# A nanobody against the helix and strand surface of HypA

The nanobody in this study covered a patch of the bacterial hydrogenase maturation factor HypA where a helix lies beside a β-strand leading into the C-terminal tail. None of the binders was made or tested: their structures and the effects on binding were all computed.

Target sequence: MHELGLVFEVLNRVKGAVEENQIEPQQVAAVVLDVGEASTVVPKYMKECWPAAVDRTEYEHVDLKINELTAVVECKQCGNLYEYLNNDRKCPKCGCEKAALVTGKEFQLKEILLYDD

Starting nanobody: EVQLVESGGGLVQPGGSLRLSCAASGRTFSINTMAWYRQAPGKGRELVAGIGSSIPTRYADSVKGRFTISRDNAKNTLYLQMNSLRPEDTAVYYCAAKAGLMFDDRAYDPSNMDYWGQGTLVTVSS

The predicted pose of the binder on its target:
């Protein structure tokens, strides 16, 4: 499963950052990802796979949080910027279906949140 | 839970130097990103310099080569060495800190800072 491999990669990056910064794994409350809607990553499947990655590790308690970022495109006909999926993949000004992606392919570790106590 | 106290501000002549300090106290173990901001009269707050363990050190273009940010982790203290000061450097300087780890330039966005000091005034004037 594509997302199963991705959650393991995320956890490995988290482990490296935690060790490098001398953070105790028990201090980690959540891992926050930015995921663009034009990426190949499906947030629902990432969340479903996360327990398998953290099970029987020092990170079993850690929550996975995902910021879903909209895809913004530029119409190739009129230059209008619009949200791609929210407009049924059509320019709301001119109806053209040809567009260039401006944002929305994100898949990145944004933040590791720690407990405040 | 974290308190930041700035010191070292004052009146200095153009071309002079000052060293600002920001002492962090309280539950400081989670602080990995710190920065200096400044706000001149009639202007918005702007990043001067930032330092973090998970992102590169960053300077505003207007201070590069003149200011140096540094951090003493053992003392939980952030420093700003300000050399070759100019009248346009006149501002209230604020220390800020971010808990947890952030992995891109958004870490230096003021909206992502969790703790702020009270500010220290730097006046550069003849």

Residues are numbered sequentially along each chain, not by an antibody scheme. Every mutation was in the nanobody, and each variant was built on and compared with the baseline, the best design up to that point.

## The binding loops, the helix and the tail

The first variant combined Phe29→Ser in CDR1 with Ser54→Glu in CDR2. Neither original residue had assignable contacts, because the starting nanobody could not be placed reliably on HypA. Predicted binding became far stronger, and this variant became the baseline. Glu54 hydrogen-bonded to target Asn21 despite lying near the like-charged target Glu20, while Ser29 only grazed target Gln27. The hydrogen bond or the removal of a bulky ring may have helped; their effects were not separated.

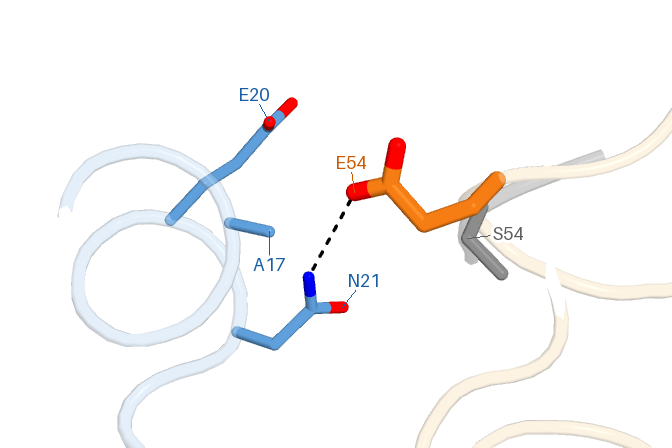
Ser54→Glu beside target Ala17, Glu20 and Asn21, with the old side chain gray, the new one orange and target residues blue. Dashes in these pictures mark polar contacts in a single prediction; the description keeps to bonds found in a majority of the models.

Glu54→Leu was paired with Phe103→Pro in CDR3. Glu54 had bonded to target Asn21, and Phe103 had rested against target Arg13, Ala17 and Leu109 through Ile112, sharing a backbone hydrogen bond with Lys110. The pair was predicted to bind far more weakly and had no dependable placement. Proline lacks both an aromatic ring and a backbone NH, making it a likely cause, although leucine also removed a polar group.

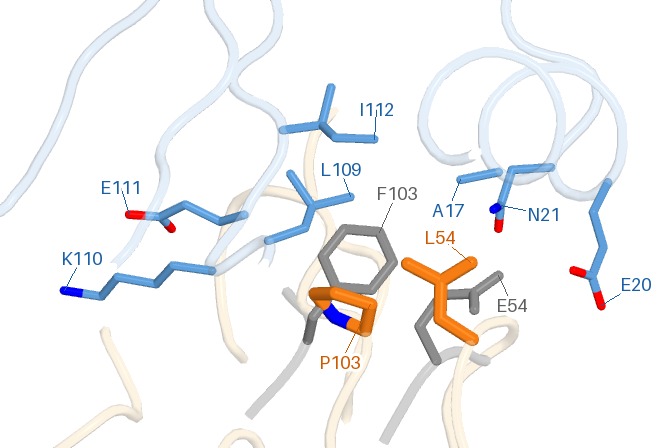
Phe103→Pro and Glu54→Leu with target Ala17, Glu20, Asn21 and Leu109 through Ile112.

Ala99→Arg changed a CDR3 residue that had no lasting contact with HypA. It strengthened predicted binding and was kept. The arginine formed a salt bridge with target Asp116 and a hydrogen bond to the backbone of target Tyr115, suggesting that a long, positive side chain suited the acidic tail.

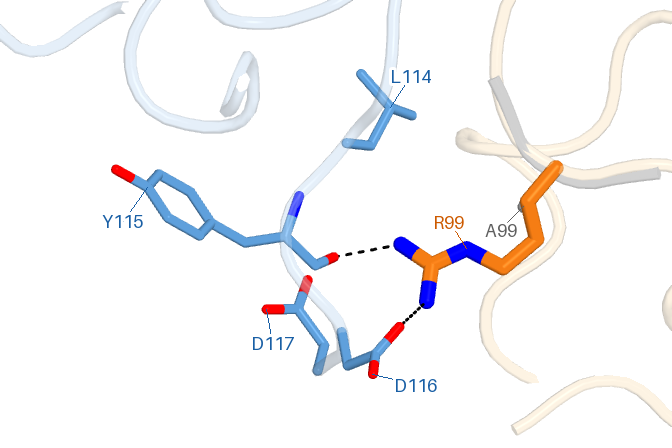
Ala99→Arg beside target Leu114 through Asp117.

## CDR3 along the strand

Arg99→Glu and Phe103→Pro together altered that link to the tail and the ring lying against the target's helix and strand. Predicted binding was far weaker, and no reliable complex emerged. Glutamate would be expected to repel target Asp116 and proline to disrupt backbone pairing, but neither could be blamed alone.

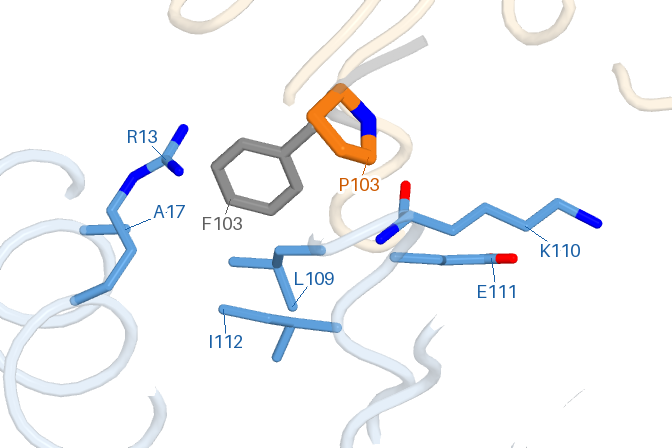
Phe103→Pro laid onto the earlier design's pose, with target Arg13, Ala17 and Leu109 through Ile112.

Lys98→Val replaced a salt-bridge partner of target Glu111. The result was weaker predicted binding. Valine scarcely reached the glutamate, and binder Arg99 shifted its hydrogen bond from the backbone of target Tyr115 to that of Leu114. Loss of the charge pair was the simplest explanation.

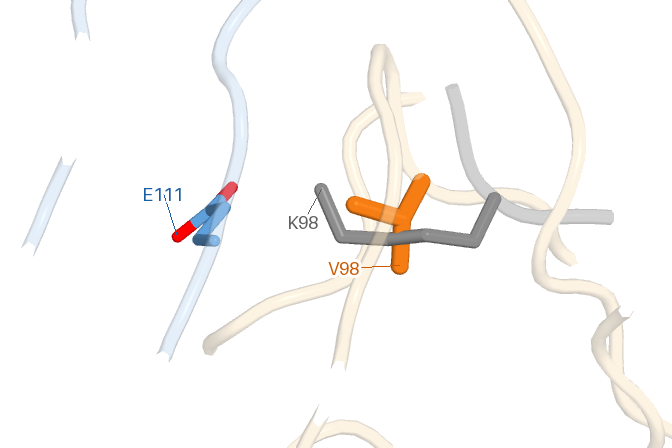
Lys98→Val beside target Glu111.

Lys98→Asn changed the same lysine, this time alongside Gly100→Arg, at a glycine that had lightly touched target Ile112 and Leu114. Predicted binding weakened. Asn98 made no steady contact, while Arg100 lay against target Glu111 and took over the salt bridge. However, binder Leu101 lost contact with target Ala17 and Asn21, and binder Asn32 lost its hydrogen bond to that asparagine. Supplying the charge from position 100 apparently disturbed the fit against the helix.

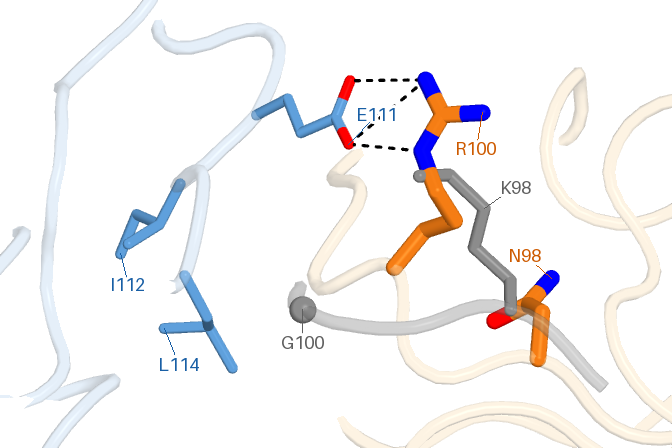
Gly100→Arg and Lys98→Asn with target Glu111, Ile112 and Leu114.

## CDR2 and CDR1 on the flanks

Glu54→Asp shortened the acid that bonded to target Asn21 near Glu20. This variant was predicted to bind more weakly. Aspartate retained both the hydrogen bond and the like-charged neighbour, so local contacts did not explain the result. Farther away, binder Phe103 lost touch with target Arg13, and binder Glu1 approached target Asp117.

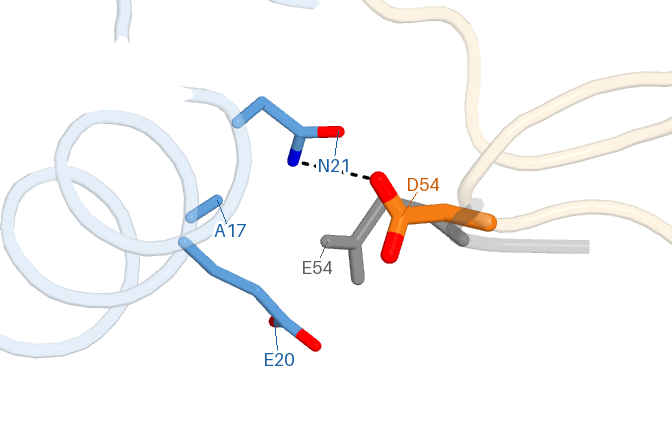
Glu54→Asp with target Ala17, Glu20 and Asn21.

In CDR1, Arg27→Tyr came with Ser30→Gly. The arginine had formed a salt bridge with target Asp117, and the serine had brushed target Leu114. Predicted binding grew stronger, and both mutations entered the baseline. Tyr27 lay against target Asp116 and Asp117 and hydrogen-bonded to target Gln27, as binder Ser29 now did too. A broad ring and a flexible glycine may together have seated the loop better, outweighing hydrogen bonds lost by binder Asn32 and Arg99.

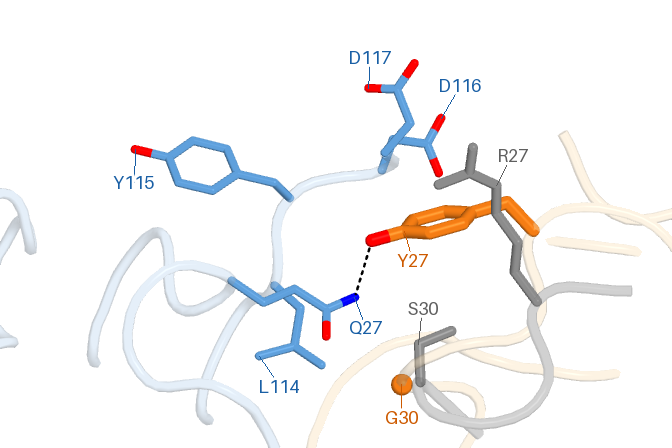
Arg27→Tyr and Ser30→Gly with target Gln27 and Leu114 through Asp117.

Tyr27→Asp and Gly30→Val then replaced the ring on the target's tail and the glycine skimming target Gln27 and Leu114. Weaker predicted binding followed. Val30 settled against Leu114, but Asp27 made only glancing contacts, and binder Ser29 lost its bonds to target Gln27. An acid probably suited the acidic tail poorly, and valine may have constrained the loop.

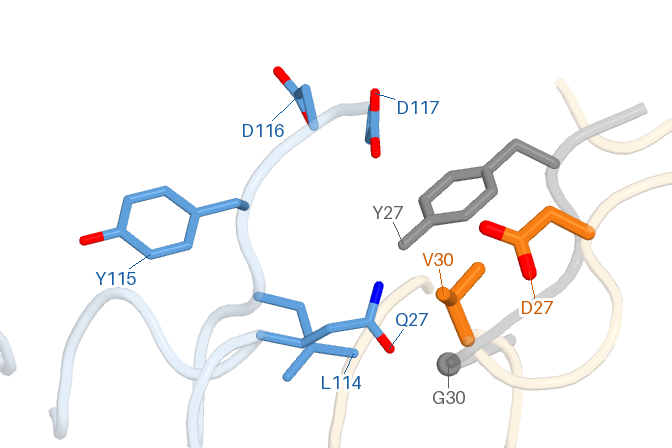
Tyr27→Asp and Gly30→Val with target Gln27 and Leu114 through Asp117.

## Where helix meets strand, and the surrounding loops

Phe103→Val exchanged the ring spanning target Ala17 and Leu109 through Ile112 for a small, branched side chain. Predicted binding fell sharply. Valine kept the backbone hydrogen bond and contact with target Leu109 and Lys110, but no longer reached Ala17, Glu111 or Ile112. This single mutation implied that backbone pairing was insufficient without a side chain large enough to bridge helix and strand.

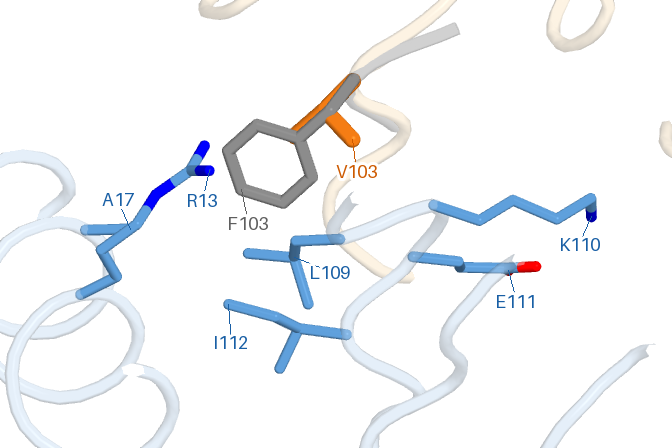
Phe103→Val with target Arg13, Ala17 and Leu109 through Ile112.

Gly52→Ala added a methyl group at a CDR2 position with no persistent target contact. Predicted binding was stronger, and the alanine was carried forward. It made no steady contact either, so the interface offered no explanation, though it might have stiffened the loop.

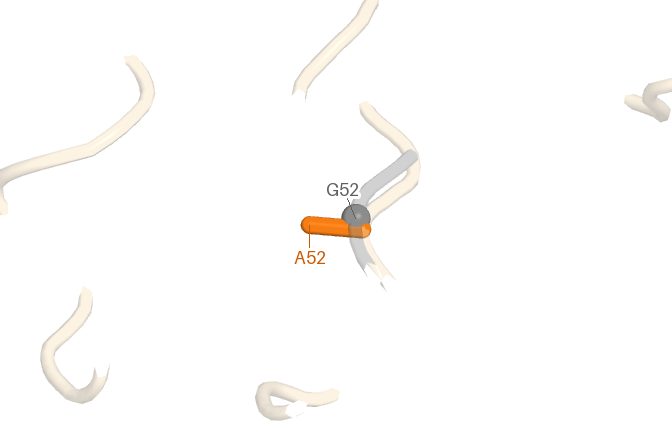
Gly52→Ala, with no target residue near enough to be drawn.

Tyr27→Arg was combined with Phe103→Leu, replacing the ring on target Asp116 and Asp117 and the ring between helix and strand. Together they made predicted binding far weaker. Leucine preserved the strand contacts but missed target Ala17, as valine had. Arg27 touched only target Asp117, and binder Arg99 lost its salt bridge to target Asp116. Losses at both sites plausibly contributed.

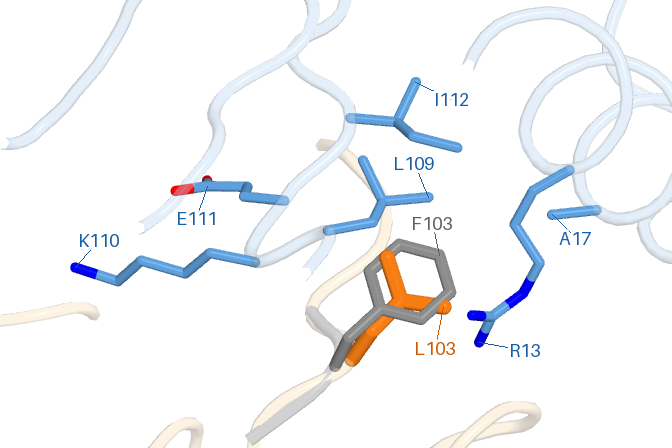
Phe103→Leu with target Arg13, Ala17 and Leu109 through Ile112.

## The polar rim

Ser53→Tyr enlarged a CDR2 residue that had hydrogen-bonded to target Asn21. The mutation weakened predicted binding. Tyrosine leaned against the asparagine without that bond, suggesting that the amide was better served by a small polar partner.

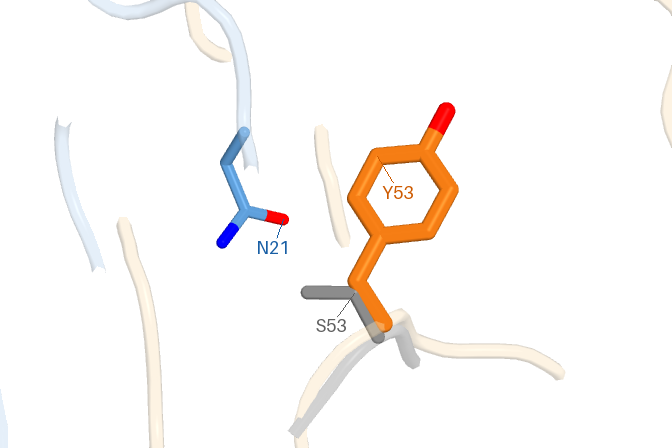
Ser53→Tyr beside target Asn21.

Gly30→Phe and Glu54→Ser changed the glycine near target Gln27 and Leu114 and another partner of target Asn21. Binding was predicted to be far weaker than the baseline's. Phe30 pressed against Gln27 and Leu114, but binder Ser29 lost its bonds to that glutamine, and binder Tyr27 left target Asp116. Ser54 had no stable contact. As with valine, bulk at position 30 may have displaced CDR1, here compounded by the lost CDR2 hydrogen bond.

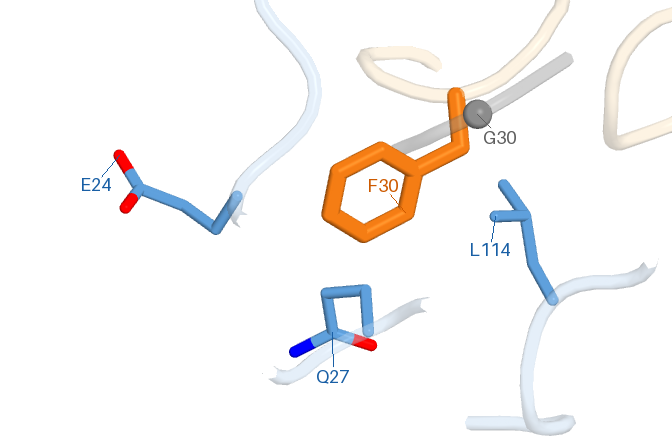
Gly30→Phe with target Glu24, Gln27 and Leu114.

Met102→Tyr and Asp104→Trp put aromatic rings where methionine had touched target Glu111 and aspartate had sat near the like-charged target Asp34. Predicted binding came out weaker. Tyr102 still touched Glu111 and Trp104 met target Lys110, but the salt bridges from binder Lys98 to target Glu111 and from binder Arg106 to target Asp34 disappeared. The rings probably crowded out these charge pairs.

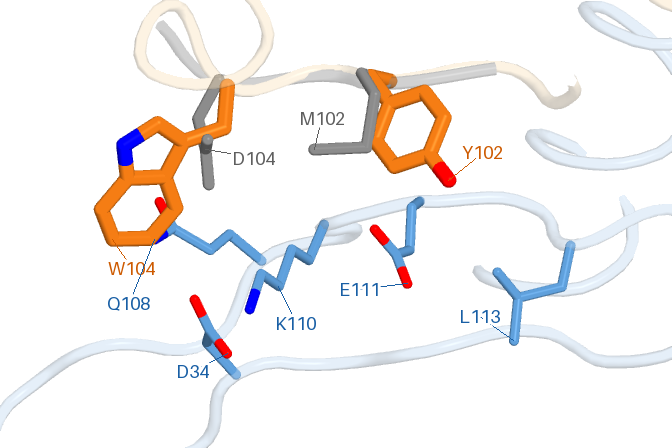
Met102→Tyr and Asp104→Trp with target Asp34, Gln108, Lys110, Glu111 and Leu113.

## The whole interface

The best design carried Arg27→Tyr, Phe29→Ser, Ser30→Gly, Gly52→Ala, Ser54→Glu and Ala99→Arg. Its interface was modelled with confidence, and its predicted binding was far stronger than that of the starting nanobody.

Final nanobody: EVQLVESGGGLVQPGGSLRLSCAASGYTSGINTMAWYRQAPGKGRELVAGIASEIPTRYADSVKGRFTISRDNAKNTLYLQMNSLRPEDTAVYYCAAKRGLMFDDRAYDPSNMDYWGQGTLVTVSS

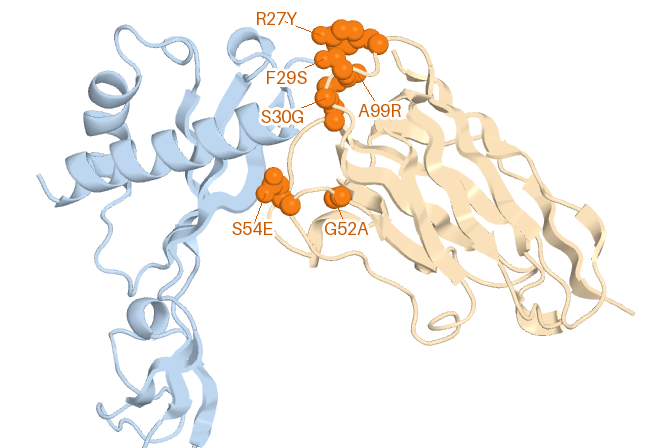
The final complex, with HypA pale blue, the nanobody pale orange and side chains that differ from the start as orange spheres.

The predictions favored a CDR3 that paired its backbone with the target strand through Leu101 and Phe103, whose hydrophobic side chains also reached the helix. Around this core they favored positive residues at binder positions 98, 99 and 106, facing target Glu111, Asp116 and Asp34 respectively. On the flanks, the preferred binder offered Asn32, Ser53 and Glu54 as hydrogen-bond partners for target Asn21, with alanine at 52. It also laid Tyr27 on the tail and kept positions 29 and 30 small, with Ser29 bonding to target Gln27.

The predictions disfavored a smaller residue or proline at 103, acids facing the tail, and added bulk at 30, 53, 100 or the 102 and 104 pair, although several of these were seen only in combination. New packing often failed to repay the hydrogen bonds and salt bridges lost with it.